# Reading a minibinder's interface with a DUF2294 protein

The starting design is a 64-residue minibinder whose three helices lie across the β-sheet of a DUF2294 domain-containing protein from Actinomycetota.

Starting binder: QPPDGLSVGAFRAVFPDLTERELEDILEALKEKVRSAKNPGRDKALAKLDRAAEGILEEYRRES

Target: MAIADGPLDGEALLSAITDAMIGLHERYYHRPPVTAKCQLMGDDLLACVLGSVYTDVEKTLIEIERAPIVQDNRNAFQRAMEGRFISAVETLSGRAVVLFISSHNIGPDLEVELFFFADPP

Folding the sequences together gives this model.
């Protein structure tokens, strides 16, 4: 099997990326998301939607109207950890990621992660 | 414009049950983050996201 044919199992790739996103969240946020699903949109945009990502402390802060503290904390963690997310996706897909975007939504409790792949040569 | 391919018809399923407004707000927040990125590929990425968001919303409305 040639290396250029590595990503022939699209469902297997999406499942592996989903597992990686869950594992990274569990390792670095100490809590996995309750739901996680990934999908390719077109050939070059990977979207991962993670549900129920906030810890109990974060939920409390949101309930007492301190959501900006939670957003600041999540933004700082994401900036510090983005290399780990990018590396996992690049390793599993064999494709270069040229832009990574992460957004945390307060209501509904969702994190959306976008990975934009480089154009094929 | 064919929505062909294994995963195209399943994109709605990656989001939980949301109102149309909730979905629109999430997609707009993502676009704003792309607009703010200091990355040479920003404009191209935004165009891709705009098209994907249109497709997502059309599919959502079709199912509503």
């Amino acid at each position: 099997m040639a290396i250029a044919d590595g990503p022939l199992d699209g469902e297997a790739l999406l499942s592996a990326i989903t597992d990686a996103m869950i594992g990274l969240h569990e390792r670095y946020y100490h809590r996995p998301p309750v739901t996680a699903k990934c999908q390719l949109m077109g050939d070059d945009l990977l979207a991962c939607v993670l549900g129920s990502v906030y810890t109990d402390v974060e939920k409390t802060l949101i309930e007492i109207e301190r959501a900006p503290i939670v957003q600041d904390n999540r933004n700082a963690f994401q900036r510090a950890m983005e290399g780990r997310f990018i590396s996992a996706v690049e390793t599993l897909s064999g494709r270069a990621v040229v832009l990574f975007i992460s957004s945390h939504n307060i209501g509904p409790d969702l994190e959306v992660e976008l990975f934009f792949f480089a154009d094929p040569p | 414009q064919p929505p062909d391919g294994l995963s195209v018809g399943a994109f709605r399923a990656v989001f939980p049950d949301l109102t149309e407004r909730e979905l629109e707000d999430i997609l707009e927040a993502l676009k704003e983050k792309v607009r703010s990125a200091k990355n040479p590929g920003r404009d191209k990425a935004l165009a891709k996201l705009d098209r994907a968001a249109e497709g997502i919303l059309e599919e959502y409305r079709r199912e509503s």

Binder helix 1 sets F11 and V14 near target Q39. Helix 2 runs from target P108 toward I101, resting L30 on target V112 and L114. Helix 3 covers target F116 and pairs its K48 with target D44.

All structures and outcomes here are computed predictions, not measurements. Each variant is compared with the current lead, initially the starting design.

## Helix 2 and its neighbors

Problem: Describe the shift in predicted affinity resulting from L18W, K33Q and A37F.

Solution: Predicted affinity falls sharply. In the lead, L18 lies against target P108 and L110, K33 hydrogen-bonds to the target S102 backbone, and A37 grazes target L99. The variant cannot be placed reliably, so the cause is unclear.

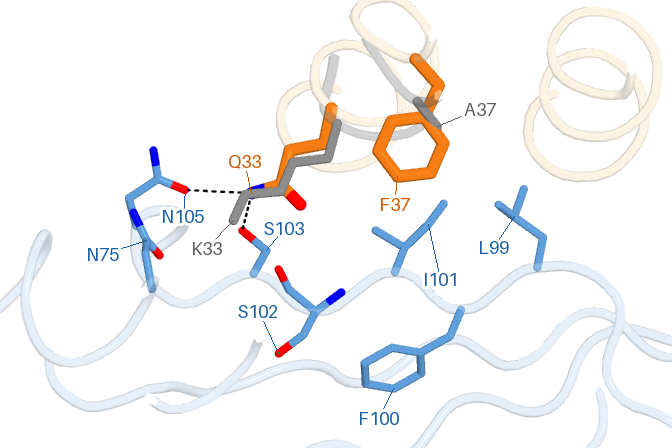
K33Q and A37F near target L99 and S102, with old side chains gray, new ones orange and target residues blue. In every panel, a dashed line is a polar contact in that particular model; some don't hold up in repeat predictions, and the text doesn't count them.

Problem: Is the E22R/A45G variant's predicted binding stronger or weaker?

Solution: Much weaker. E22 originally meets target P108, and A45 meets target F116. No dependable pose emerges, though glycine removes a contacting methyl group and may loosen helix 3.

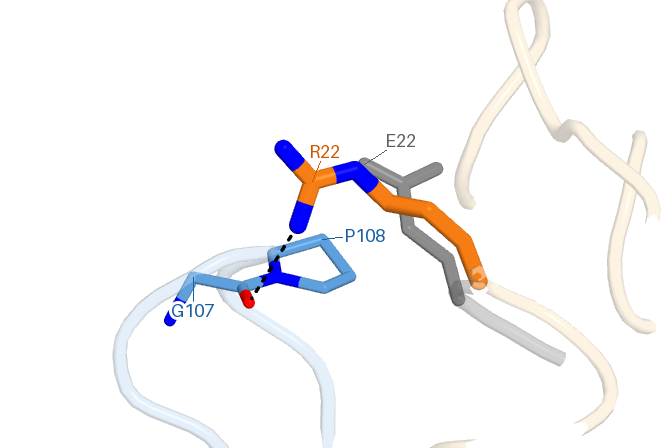
E22R beside target G107 and P108.

Problem: Is predicted binding diminished in the A13W/K33W variant?

Solution: Yes, greatly. A13 in helix 1 had only brushed target K37, while K33 lay along target I101 and S103. Two bulky rings may be hard to accommodate, but their placement is uncertain.

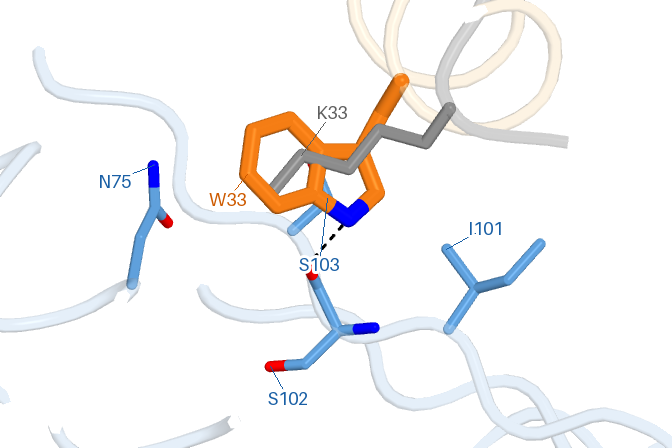
K33W near target I101, S102 and S103.

Problem: State how A29Q and L30W alter the modelled interaction.

Solution: It is greatly diminished. Q29 only skims target S103 through N105, and W30 keeps target V112 and L114 but loses S103. The binder shifts, shedding contacts around helix 1, perhaps to make room for the larger side chains.

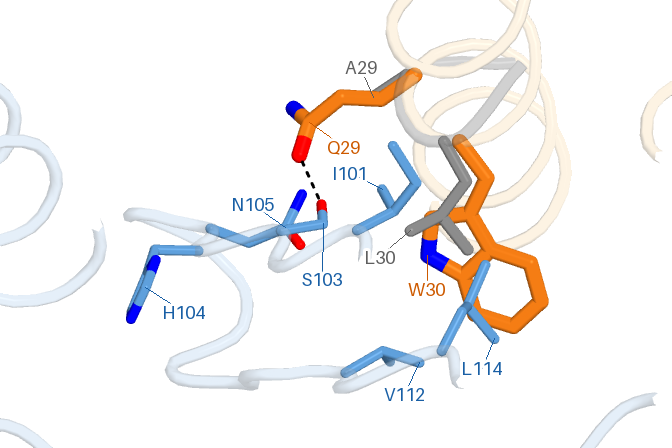
L30W and A29Q near target S103, N105, V112 and L114.

Problem: Describe what L30Y and L49F do to predicted affinity.

Solution: It falls steeply. Both leucines, from helices 2 and 3, converge on target L114. The aromatic replacements yield no convincing pose, suggesting limited room over this strand.

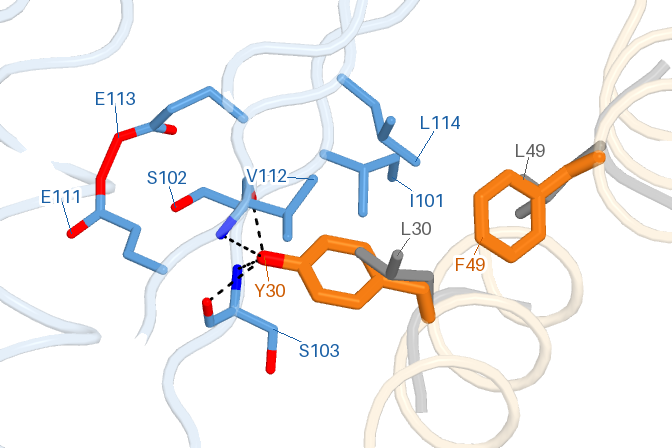
L30Y and L49F near target S103, V112 and L114.

Problem: Pick the word for predicted binding with I26V, K33Y and A45I: stronger or weaker?

Solution: Far weaker. The original residues touch target N105 and P108, I101 through S103, and F116, respectively. Branching near the backbone makes valine and isoleucine less comfortable in helices, but without a reliable pose that explanation is tentative.

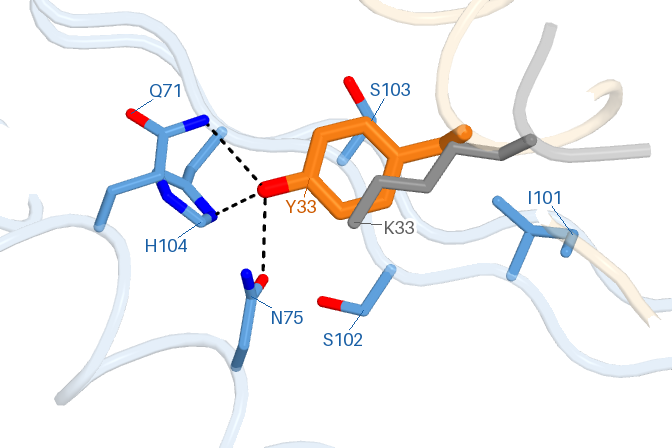
K33Y near target I101, S102 and S103.

## Helix 1 and the target's P108 loop

Problem: Is predicted binding diminished with F11W, P16S and E22P?

Solution: Yes, diminished. W11 keeps target M41 but trades Q39 and A47 for L45. Loop residue 16 exchanges packing on target L110 for a hydrogen bond to K37, and P22 scarcely reaches target P108. Lost packing may outweigh the new bond.

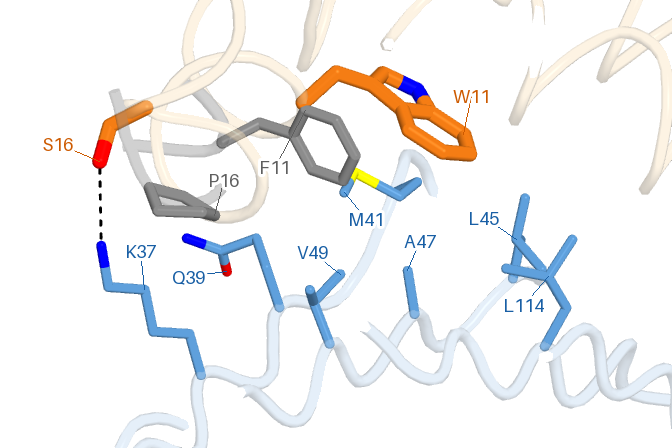
F11W and P16S near target K37, M41 and L45.

Problem: State how A13K, I26L and K33N alter the predicted interaction.

Solution: It is much diminished. K13 finds no lasting partner, and residue 26 moves from target N105 and P108 to L110 and V112. N33 loses target S103 yet still bonds to the S102 backbone, so that bond alone is evidently no guarantee.

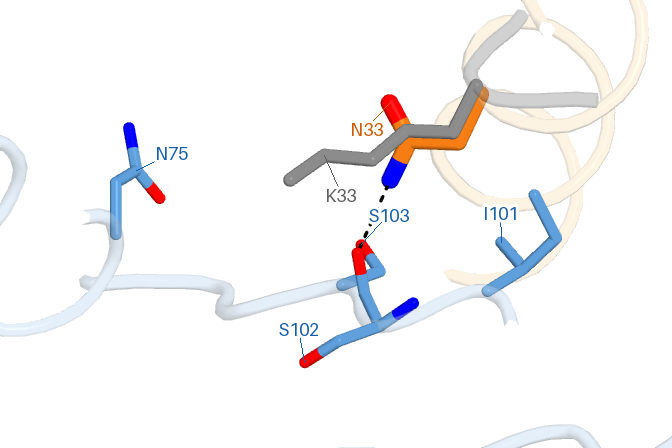
K33N beside target I101, S102 and S103.

Problem: Describe the effect of F11W and L18I on predicted affinity.

Solution: It holds steady. Residue 11 leaves target Q39, M41 and A47 for the hydrophobic V49, L110 and V112, while I18 eases off target P108 and L110. New hydrogen bonds from the binder backbone to target Q39 and T35 may offset the losses.

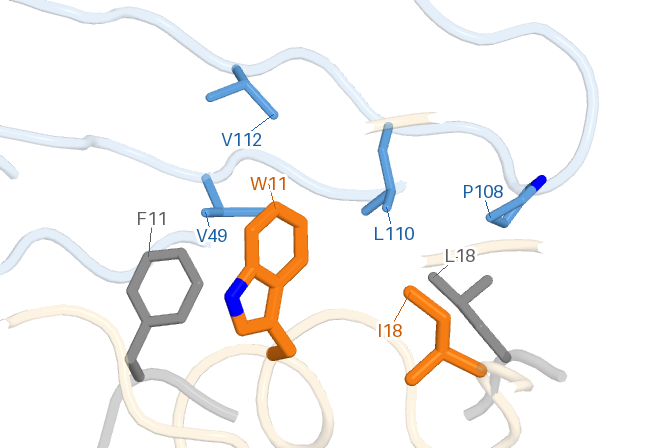
F11W and L18I near target V49, P108, L110 and V112, with the old binder laid onto the new pose.

Problem: Is the V14M/L30I variant's expected binding stronger or weaker?

Solution: Weaker. M14 leaves target K37 and adds C38, A47 and C48, but I30 loses target S103 and L114, and binder V34 slips off target F116. Broader coverage by helix 1 apparently fails to repay these helix 2 losses. The starting design remains the current lead.

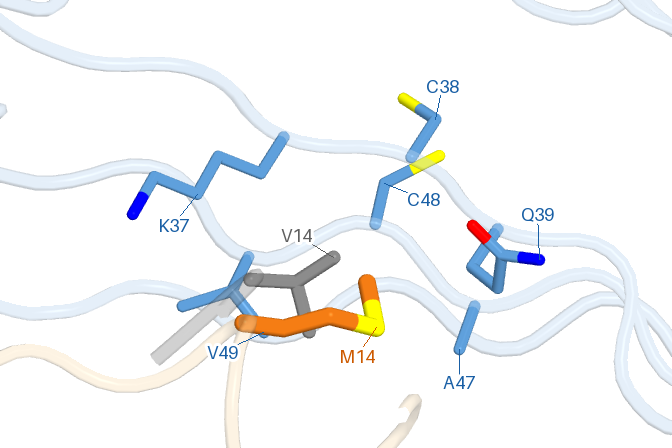
V14M among target C38, Q39, A47 and V49.

## The rim of the interface

Problem: Is predicted binding diminished with G5S, D25R and G41S?

Solution: No; it is enhanced, and this variant becomes the current lead. None of these positions had a steady partner. Now R25 in helix 2 hydrogen-bonds to the backbone of target G107, S41 in helix 3 rests on target V98, and loop residue S5 brushes target M41. Arginine's reach plausibly suits an exposed loop backbone, but the changes share the credit. Binder F11 also resettles on target V49 and V112.

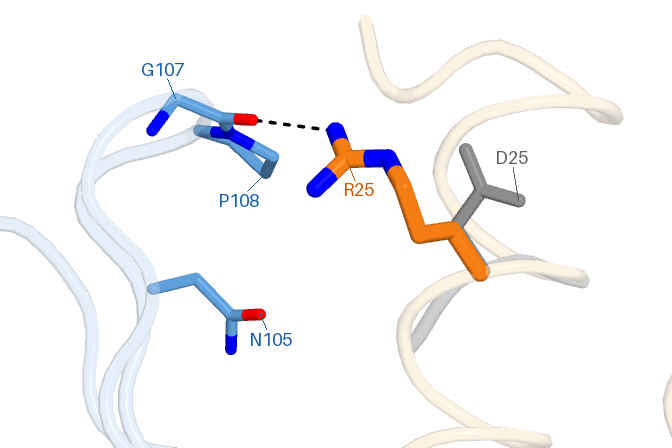
D25R beside target N105, G107 and P108.

Problem: State how E22D and A37V alter the computed interaction.

Solution: They leave it essentially unaltered and are not kept. The shorter D22 still meets target P108. Loop residue V37 sits more fully on target L99 than alanine did, without evident benefit.

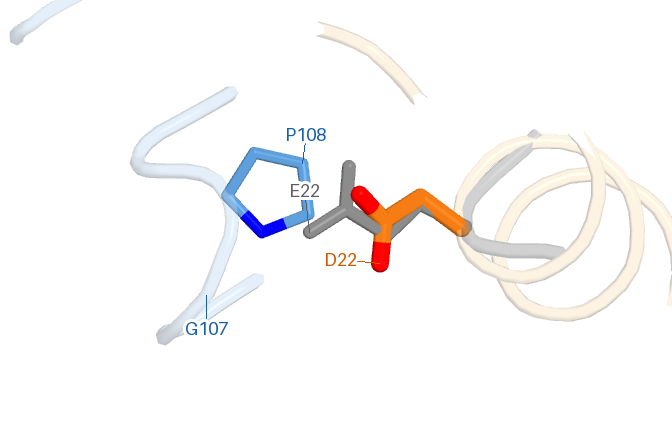
E22D beside target G107 and P108.

## Over the target's V49 strand

Problem: Describe how predicted affinity responds to F11W, E22Q and K38R.

Solution: It stays level, and the lead stands. W11 adds target L110 to V49 and V112, Q22 keeps target P108, and loop residue 38 remains unengaged. This hydrophobic patch seems to accept either ring.

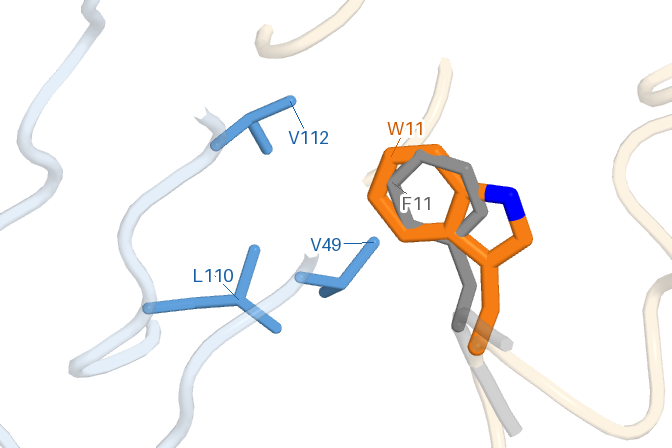
F11W over target V49, L110 and V112.

Problem: With F11W, F15V and E22Q, is predicted binding stronger or weaker?

Solution: Neither; about equal, so the lead is retained. Each residue keeps its partners. Even the small V15 reaches target P108 and L110, suggesting that this binder loop position needs no aromatic ring.

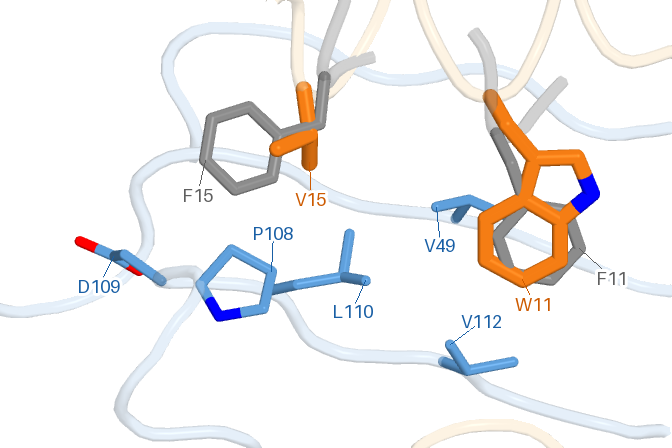
F11W and F15V near target V49, P108, L110 and V112.

Problem: Is predicted binding diminished in the A10L/E22Q variant?

Solution: No; it is enhanced, and both changes enter the current lead. A10 touched target K37 and Q39; leucine extends from helix 1 to target C38 and V49 too, plausibly filling spare room over the sheet. Q22 stays on target P108, and the backbone of binder S5 gains a hydrogen bond to target Q39. Neither change is tested alone.

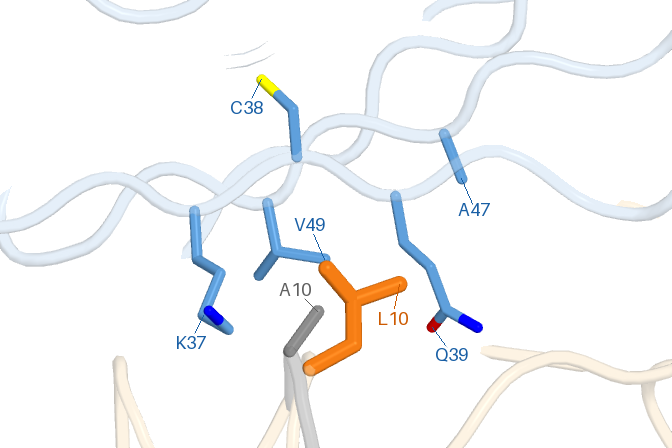
A10L among target K37, C38, Q39 and V49.

## Polar contacts near target D44 and S102

Problem: State how V14K and K48R alter the predicted interaction.

Solution: It is severely diminished. In the lead, V14 covers target A36 and V49, while K48 forms a salt bridge with target D44 and bonds to the M41 backbone. Burying a charge at position 14 could be costly, as could reshaping the bridge, but no trustworthy pose settles it.

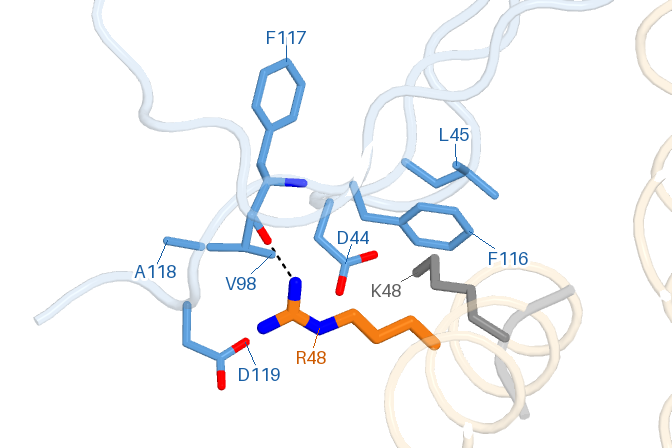
K48R near target D44, L45 and F116.

Problem: Describe the shift in predicted affinity with K33L and N39D.

Solution: It drops sharply. L33 lies on target I101 and S103 but loses the S102 hydrogen bond. In the following binder loop, D39 loses its bond to target V98 and only grazes L99. Neither new side chain can donate to a backbone carbonyl, a likely reason.

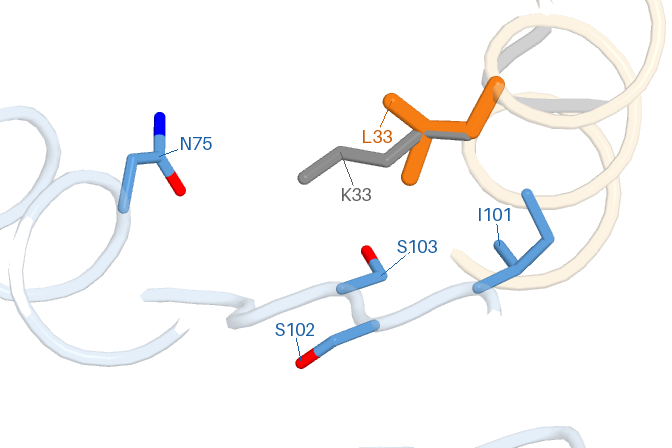
K33L beside target I101, S102 and S103.

Problem: Pick the word for the K33Y/K44N variant's predicted binding: stronger or weaker?

Solution: Much weaker. Y33 keeps target I101 but bonds to Q78 instead of S102. In helix 3, N44 gives up faint contacts with target D44 and D119, and binder K48 loses packing on target M41 and L45. The new bond seems a poor exchange.

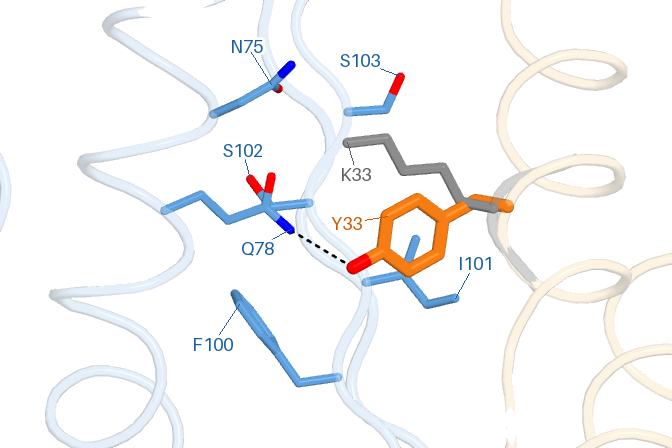
K33Y near target Q78, I101 and S102.

## What this target wants from a binder

The best design carries G5S, A10L, E22Q, D25R and G41S. Its interface is confidently modelled, and its predicted binding is far better than the starting design's.

Final binder: QPPDSLSVGLFRAVFPDLTERQLERILEALKEKVRSAKNPSRDKALAKLDRAAEGILEEYRRES

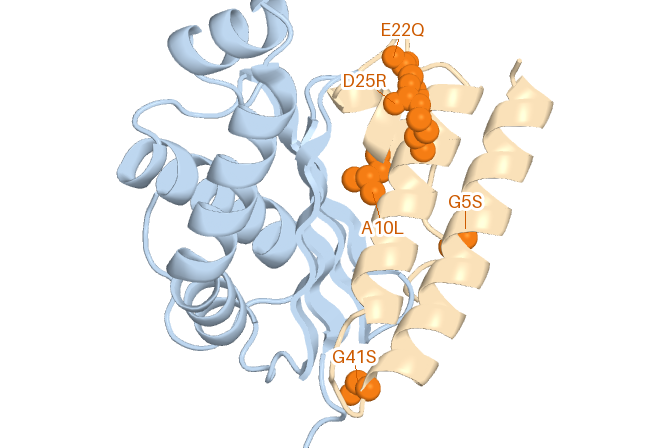
The final complex, with the target pale blue, the binder pale orange and changed side chains as orange spheres.

The predictions favor moderately sized hydrophobic side chains across the sheet: binder L10 and V14 near target V49, and binder L30 and L49 over target L114, with a small A45 against target F116. Around them, they favor hydrogen-bond donors aimed at the target backbone, with binder R25, K33 and N39 reaching target G107, S102 and V98, plus binder K48 paired with target D44. Binder position 11 can take phenylalanine or tryptophan, 15 phenylalanine or valine, and 22 glutamate, aspartate or glutamine.

The predictions discourage aromatic bulk at binder position 30, charge at 14, an acid at 39 and every tested replacement of K33. Because each variant combines changes, these preferences remain inferences.